# A Nanobody on the Helical Face of an OmpA-like Domain

The target was an OmpA-like domain-containing protein from Acetobacter: MAFHFVPQSDQLSSGQEGELDKIVRKRPNGPLVIRGFGDAASLSAQDQSDAVRLGLLRAKRLASELSKRGVPAPTITVRSDAFGTGAKVIVP

The starting binder was a nanobody: QVQLQESGGGLVQAGGSLRLSCVASGRSLSDWITVWFRQAPGKERKFVAAIYETITVYAESVKGRFTISRDNAKNTVHLQMNSLKPEDTAVYYCHSMALYSPLNYWGKGTQVTVSS

Backbone model:
């Protein structure tokens, strides 16, 4: 399930509470994987470093939102990718 | 002050292996992001791999050949490089960044040369 963020930010765009609620209702027994993407604009070292950091922040933001809704933190695995936008929650 | 020091570079034949180390002094970086970059002569630095806690990220060109790891007791991040190719020839740099602030540090680099 894909999630959207304010550009270059770890702030979730508005209107996605329903998607978080769907994950909590339909969460299978077993772990969730969250991939955060960092909006890298180029292959430069600076852009990729910043993007890895942003991807981590985005994934951690979603993990926090799911934990607030009762998803146990140990069942959540966080990943980051420099390229791409937003984040995905994946049922492995 | 925080300093990053790379080591483990050298000359190796294609198909060989090297293990790079990035040692931090002056501060524990166990909860920081550490990235390996590489720079071939006349080119820009390219992303190789990153680690944060147990989370790892790899460039496609090195997946399955390189492994990044962290030894928090020694304040060290390693890059195990297997199945080396001439294209891997570069100066390898480590870069560490705080997750929640703009604070970051670069190492001075270590040369890796892969011969045919």
């Amino acid at each position: 399930m894909a999630f959207h963020f304010v550009p270059q930010s770890d702030q979730l765009s508005s209107g996605q509470e329903g998607e978080l609620d769907k994950i909590v209702r339909k969460r299978p027994n077993g772990p969730l994987v969250i991939r955060g993407f960092g909006d890298a604009a180029s292959l430069s070292a600076q852009d990729q470093s910043d993007a890895v950091r942003l991807g981590l922040l985005r994934a951690k933001r979603l993990a926090s939102e799911l934990s607030k809704r009762g998803v146990p933190a140990p069942t959540i695995t966080v990943r980051s990718d420099a390229f791409g936008t937003g984040a995905k929650v994946i049922v492995p | 002050q925080v300093q990053l020091q790379e080591s483990g570079g050298g000359l190796v034949q294609a198909g060989g292996s090297l293990r790079l180390s990035c040692v931090a002094s002056g501060r524990s970086l166990s909860d920081w992001i550490t990235v390996w970059f590489r720079q071939a002569p006349g080119k820009e630095r390219k992303f190789v791999a990153a680690i944060y806690e147990t989370i790892t990220v790899y460039a496609e060109s090195v997946k399955g050949r390189f492994t990044i790891s962290r030894d928090n007791a020694k304040n060290t991040v390693h890059l195990q490089m297997n199945s080396l190719k001439p294209e891997d020839t570069a100066v390898y740099y480590c870069h560490s960044m705080a997750l929640y602030s703009p604070l970051n540090y670069w190492g001075k680099g270590t040369q890796v040369t892969v011969s045919s």

The site was a helical face running from target A45 to K60, with V78, R79 and S80 on a neighboring strand. The nanobody's framework lay against target A45, S49 and V52, its CDR1 against R53 and L56, its CDR2 against L56 and the strand, and its CDR3 along S49, R53, L57 and K60. Residues are numbered sequentially along each chain, without an antibody numbering scheme.

Every structure and every judgment about binding here was computed, and none was measured. Each trial mutated the incumbent, the best design up to that point, and was compared with it.

## The CDR loops against the helix and strand

Trial 1 combined Y52E in CDR2 with L99V in CDR3, and the design ranked lower. Binder Y52 had rested on target L56, whereas the glutamate formed a salt bridge with K60. The shorter valine kept target L57 but lost the leucine's contact with K60 and its backbone hydrogen bond to R53. The new charge pair apparently did not repay those losses, though neither mutation could be blamed alone.

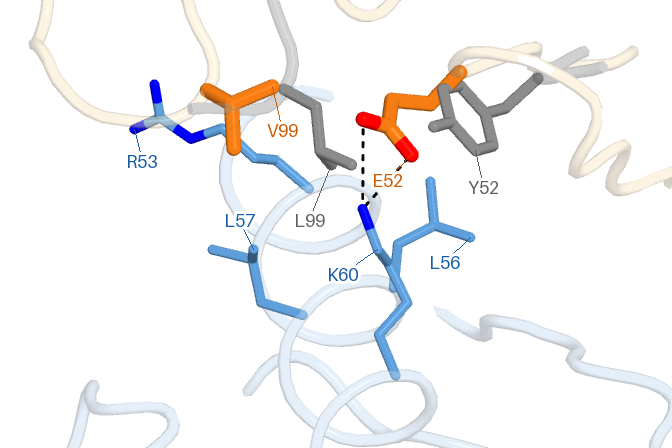
L99V and Y52E near target R53, L56, L57 and K60, with old side chains gray, new ones orange and target residues blue. Here and below, any dashes link polar atoms that lie close in one sampled model; the discussion ignores those that don't recur across predictions.

Trial 2 paired I33L in CDR1 with V57L in CDR2, and the modelled interface improved greatly. Position 33 moved from target R53 and L56 to V52 and R53. The longer side chain at binder position 57 kept target S80 and also reached R79, while framework W106 gained a hydrogen bond to target Q46. A closer nonpolar fit was a plausible reason, with the credit belonging to the pair. This became the incumbent.

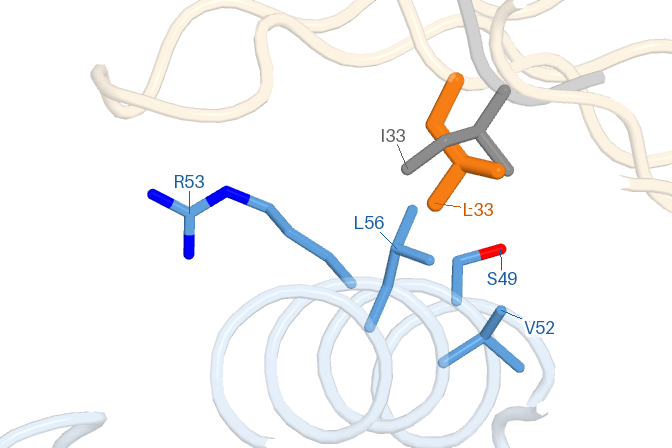
I33L beside target S49, V52, R53 and L56.

Trial 3, L33G, was strongly disfavored by the calculation. The leucine had covered target V52 and R53, and with glycine no reliable binding arrangement emerged. Removing the side chain presumably left a hollow and made the loop more flexible.

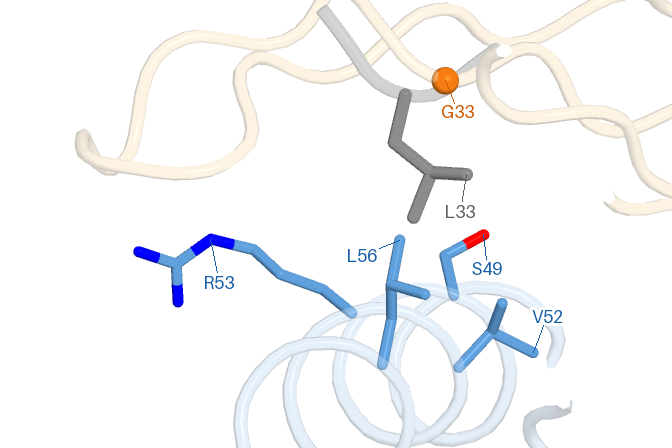
L33G with target S49, V52, R53 and L56.

Trial 4, L99W, left the ranking essentially unchanged. The tryptophan lay against target R53, L56, L57 and K60, as the leucine had, but without the backbone hydrogen bond. Binder E53 gained a salt bridge to target K60, and binder L57 reached target L56, while binder Y52 and Y100 lost their packing. The large ring seemed to redistribute contacts without net benefit, and leucine stayed.

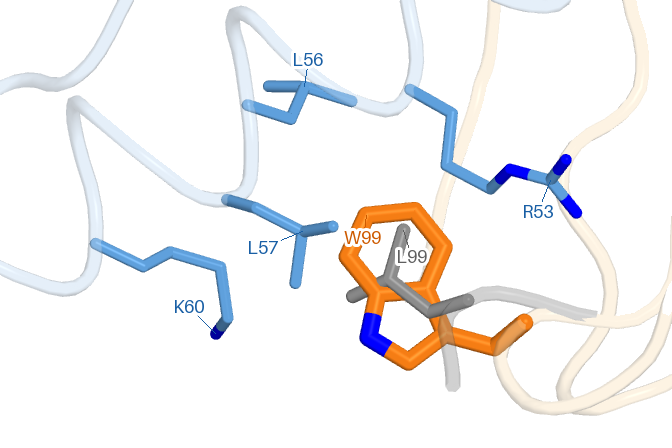
L99W among target R53, L56, L57 and K60.

In trial 5, L99D, the modelled interface deteriorated sharply. The aspartate only grazed target R53, giving up the hydrogen bond and the packing on L56, L57 and K60. The salt bridge from binder E53 appeared again but did not rescue it. Despite the positive charges nearby, this spot seemed to need nonpolar bulk.

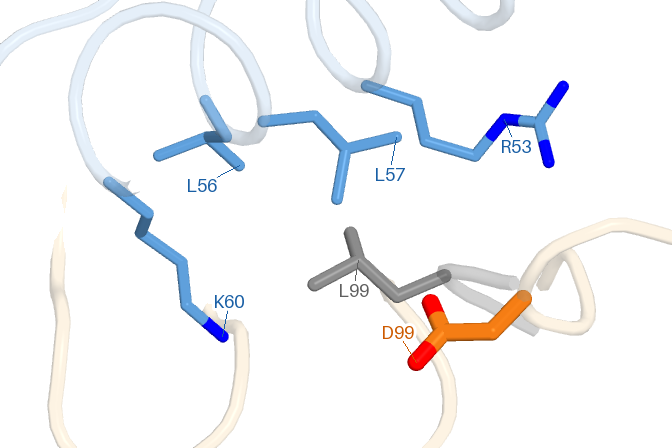
L99D among target R53, L56, L57 and K60.

Trial 6 made L33N and L57A together and ranked far lower. The two leucines had contacted target V52 and R53 on the helix and R79 and S80 on the strand, and the variant could not be placed with confidence. One change added polarity and the other removed reach, so either could have been responsible.

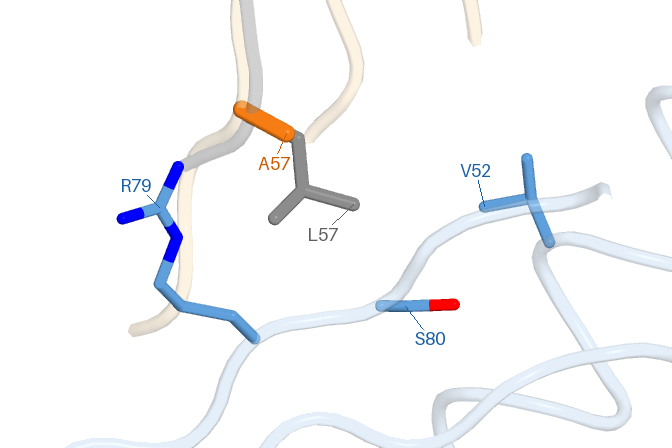
L57A near target V52, R79 and S80, with the variant laid onto the earlier design's pose.

## The patch around target S49, V52 and R53

Trial 7, V35I in CDR1, was favored by the calculation. The valine had only brushed target S49, while isoleucine settled against both S49 and V52. One extra carbon, with the same branching near the backbone, probably filled a small gap. The mutation was carried forward.

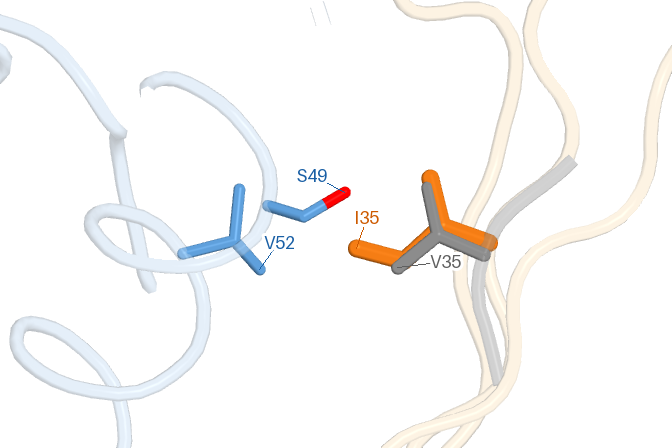
V35I next to target S49 and V52.

With L33K in trial 8, the design ranked much lower. The leucine's fit against target V52 and R53 gave way to an uncertain pose. Lysine would bring a positive charge next to an arginine and a nonpolar valine, a likely mismatch with both.

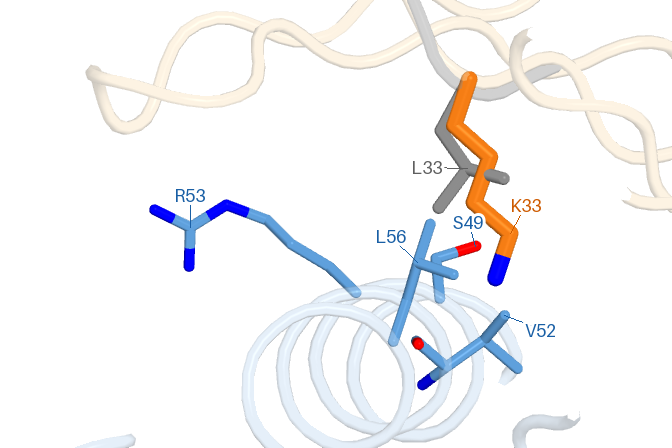
L33K near target S49, V52, R53 and L56, with the variant laid onto the earlier design's pose.

Trial 9, the milder L33V, was also disfavored. Valine touched target L56 in place of V52 and R53, and binder M97 lost its contact with target D50. Being nonpolar was apparently not enough at position 33, where length or shape also seemed to matter.

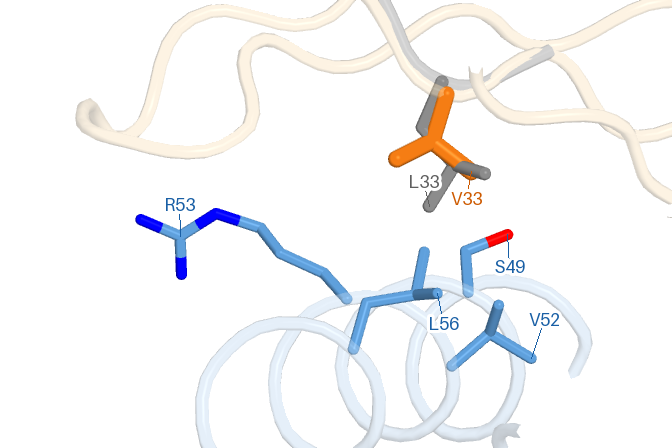
L33V beside target S49, V52, R53 and L56.

Trial 10, A98D in CDR3, ranked about level with the incumbent. Both residues hydrogen-bonded to target R53 through the backbone, which needs no particular side chain. The added charge found no partner, and alanine was retained.

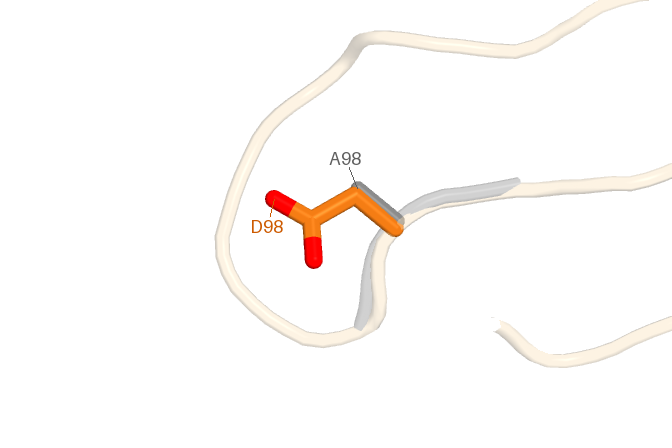
A98D, with no target residue close enough to be drawn.

Trial 11 joined I35T to M97A in CDR3, and the modelled interface deteriorated badly. Binder I35 had packed against target S49 and V52, and M97 against S49, D50 and R53. Neither replacement held a stable contact, and the hydrogen bond from binder W106 to target Q46 disappeared. Together, the smaller side chains probably left the middle of the interface underfilled.

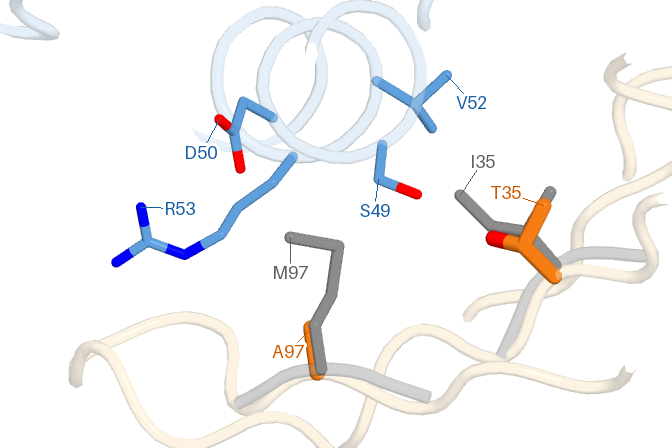
M97A and I35T near target S49, D50, V52 and R53.

## The rim and the central helix

Trial 12 introduced T56W in CDR2 and A98Y in CDR3, and the pair ranked lower. The tryptophan, like the threonine, scarcely reached target R79, and the tyrosine kept the same backbone bond to R53. Neither ring gained any packing, but the contacts did not explain the decline.

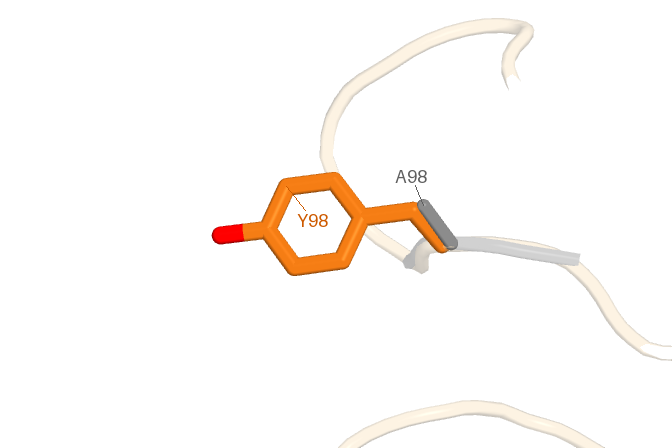
A98Y, with no target residue near enough to be shown.

Trial 13, T34M in CDR1 with N104Q in CDR3, was disfavored by the calculation. Position 34 made no lasting target contact before or after. The longer glutamine turned a marginal touch on target Q46 into a hydrogen bond, but binder W106 lost its own bond to Q46, and binder I35 lost target V52. The new bond may simply have displaced a useful one.

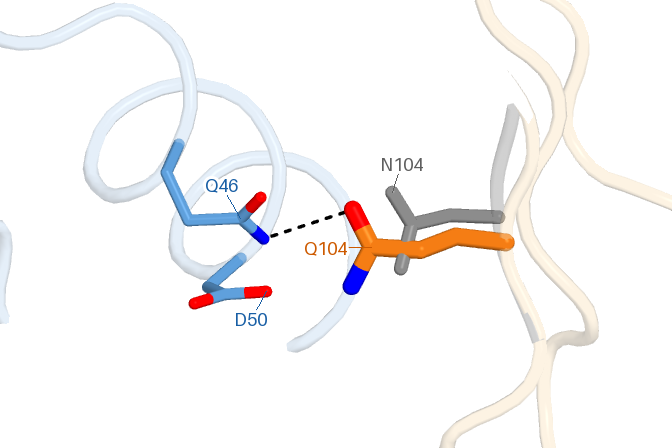
N104Q near target Q46 and D50.

Trial 14 combined L33D with Y52A and ranked far lower. Binder L33 had covered target V52 and R53, and Y52 had covered L56 and K60. Without them, no dependable pose was found. Any attraction between aspartate and target R53 apparently could not offset the loss of both large side chains.

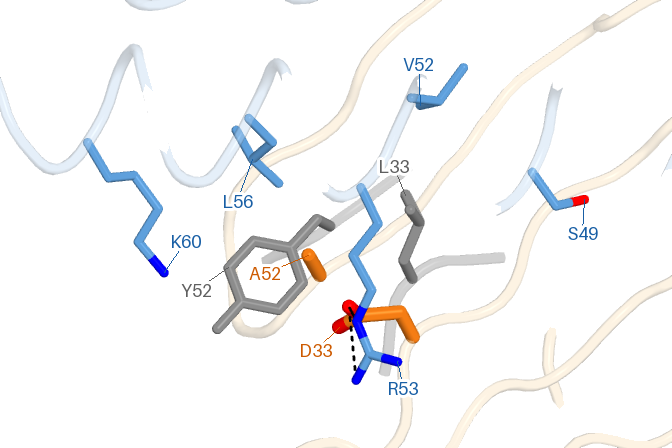
L33D and Y52A with target S49, V52, R53, L56 and K60.

In trial 15, N104F, the modelled interface deteriorated. Phenylalanine packed against target Q46, which asparagine had hardly reached. However, binder M97 lost target D50, and binder K63 came close to the like-charged target R79. Added bulk at this edge may have shifted the nanobody unfavorably.

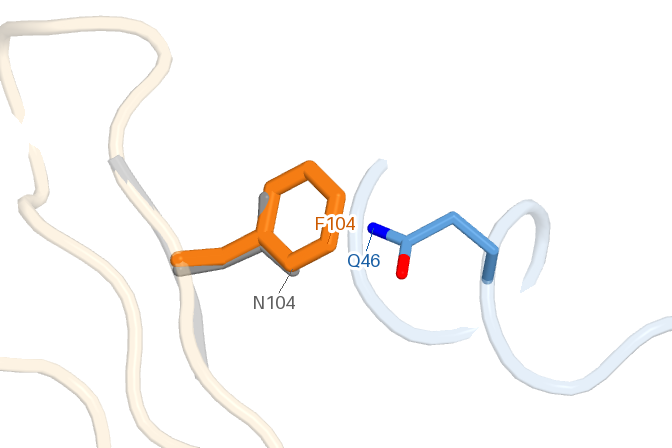
N104F beside target Q46.

## Around target L56 and K60

Trial 16, Y52Q, ranked higher. The tyrosine had packed against target L56 and K60, while glutamine kept L56 and hydrogen-bonded to K60. Binder E53 also formed its salt bridge to K60, although binder L99 let go of both target residues. A neutral amide seemed to suit this boundary, offering carbon atoms to the leucine and a polar tip to the lysine. The variant became the incumbent.

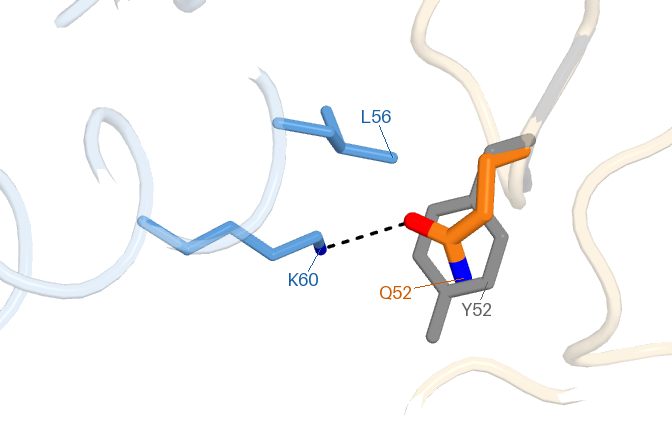
Y52Q beside target L56 and K60.

Trial 17, L33I, restored the starting residue and was disfavored by the calculation. Isoleucine returned to target R53 and L56, leaving V52, and binder M97 lost target D50. Because the two residues are isomers, this pointed to shape: branching next to the backbone, as in valine, seemed to fit less well. It also showed that L33 helped on its own in this background.

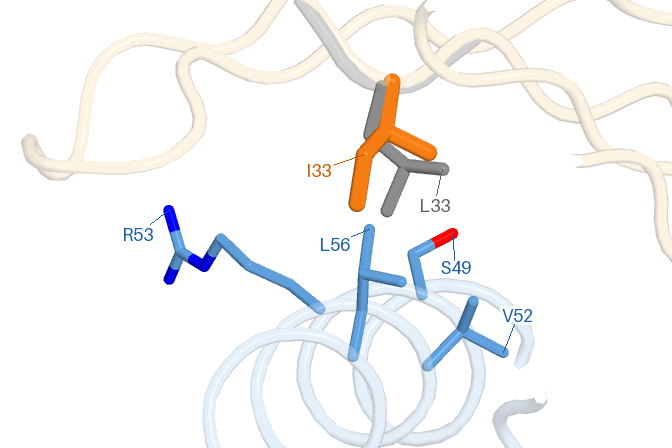
L33I beside target S49, V52, R53 and L56.

## What this target wants from a binder

The best design was that of trial 16, carrying I33L, V35I, Y52Q and V57L: QVQLQESGGGLVQAGGSLRLSCVASGRSLSDWLTIWFRQAPGKERKFVAAIQETITLYAESVKGRFTISRDNAKNTVHLQMNSLKPEDTAVYYCHSMALYSPLNYWGKGTQVTVSS

It ranked far higher than the starting nanobody, and its interface was predicted with confidence.

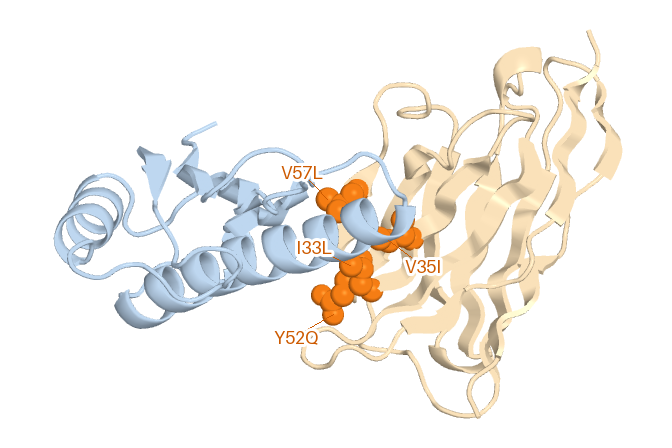
The whole final complex, with the target pale blue, the binder pale orange and side chains that differ from the start as orange spheres.

The predictions favored close nonpolar packing over target S49, V52 and R53. Binder position 33 was the most clearly selective, with leucine preferred to every alternative tried. Beside it, isoleucine was favored at 35, and M97 covered target S49, D50 and R53. Binder L57 reached the strand, although its contribution was never isolated.

Toward target K60, the predictions favored glutamine at binder position 52, accompanied by the salt bridge from E53. Position 99 accepted a large nonpolar residue, leucine or tryptophan, while 98 bonded through its backbone and tolerated aspartate. Binder F37, R45, F47, I55, H95, Y100, S101 and W106 completed the modelled interface but were never varied.

The calculations argued against shrinking the central side chains, placing a charge at 33 or aspartate at 99, and adding bulk at 104. New salt bridges and hydrogen bonds did not improve the ranking by their mere presence, and the favored designs kept target V52 and L56 covered.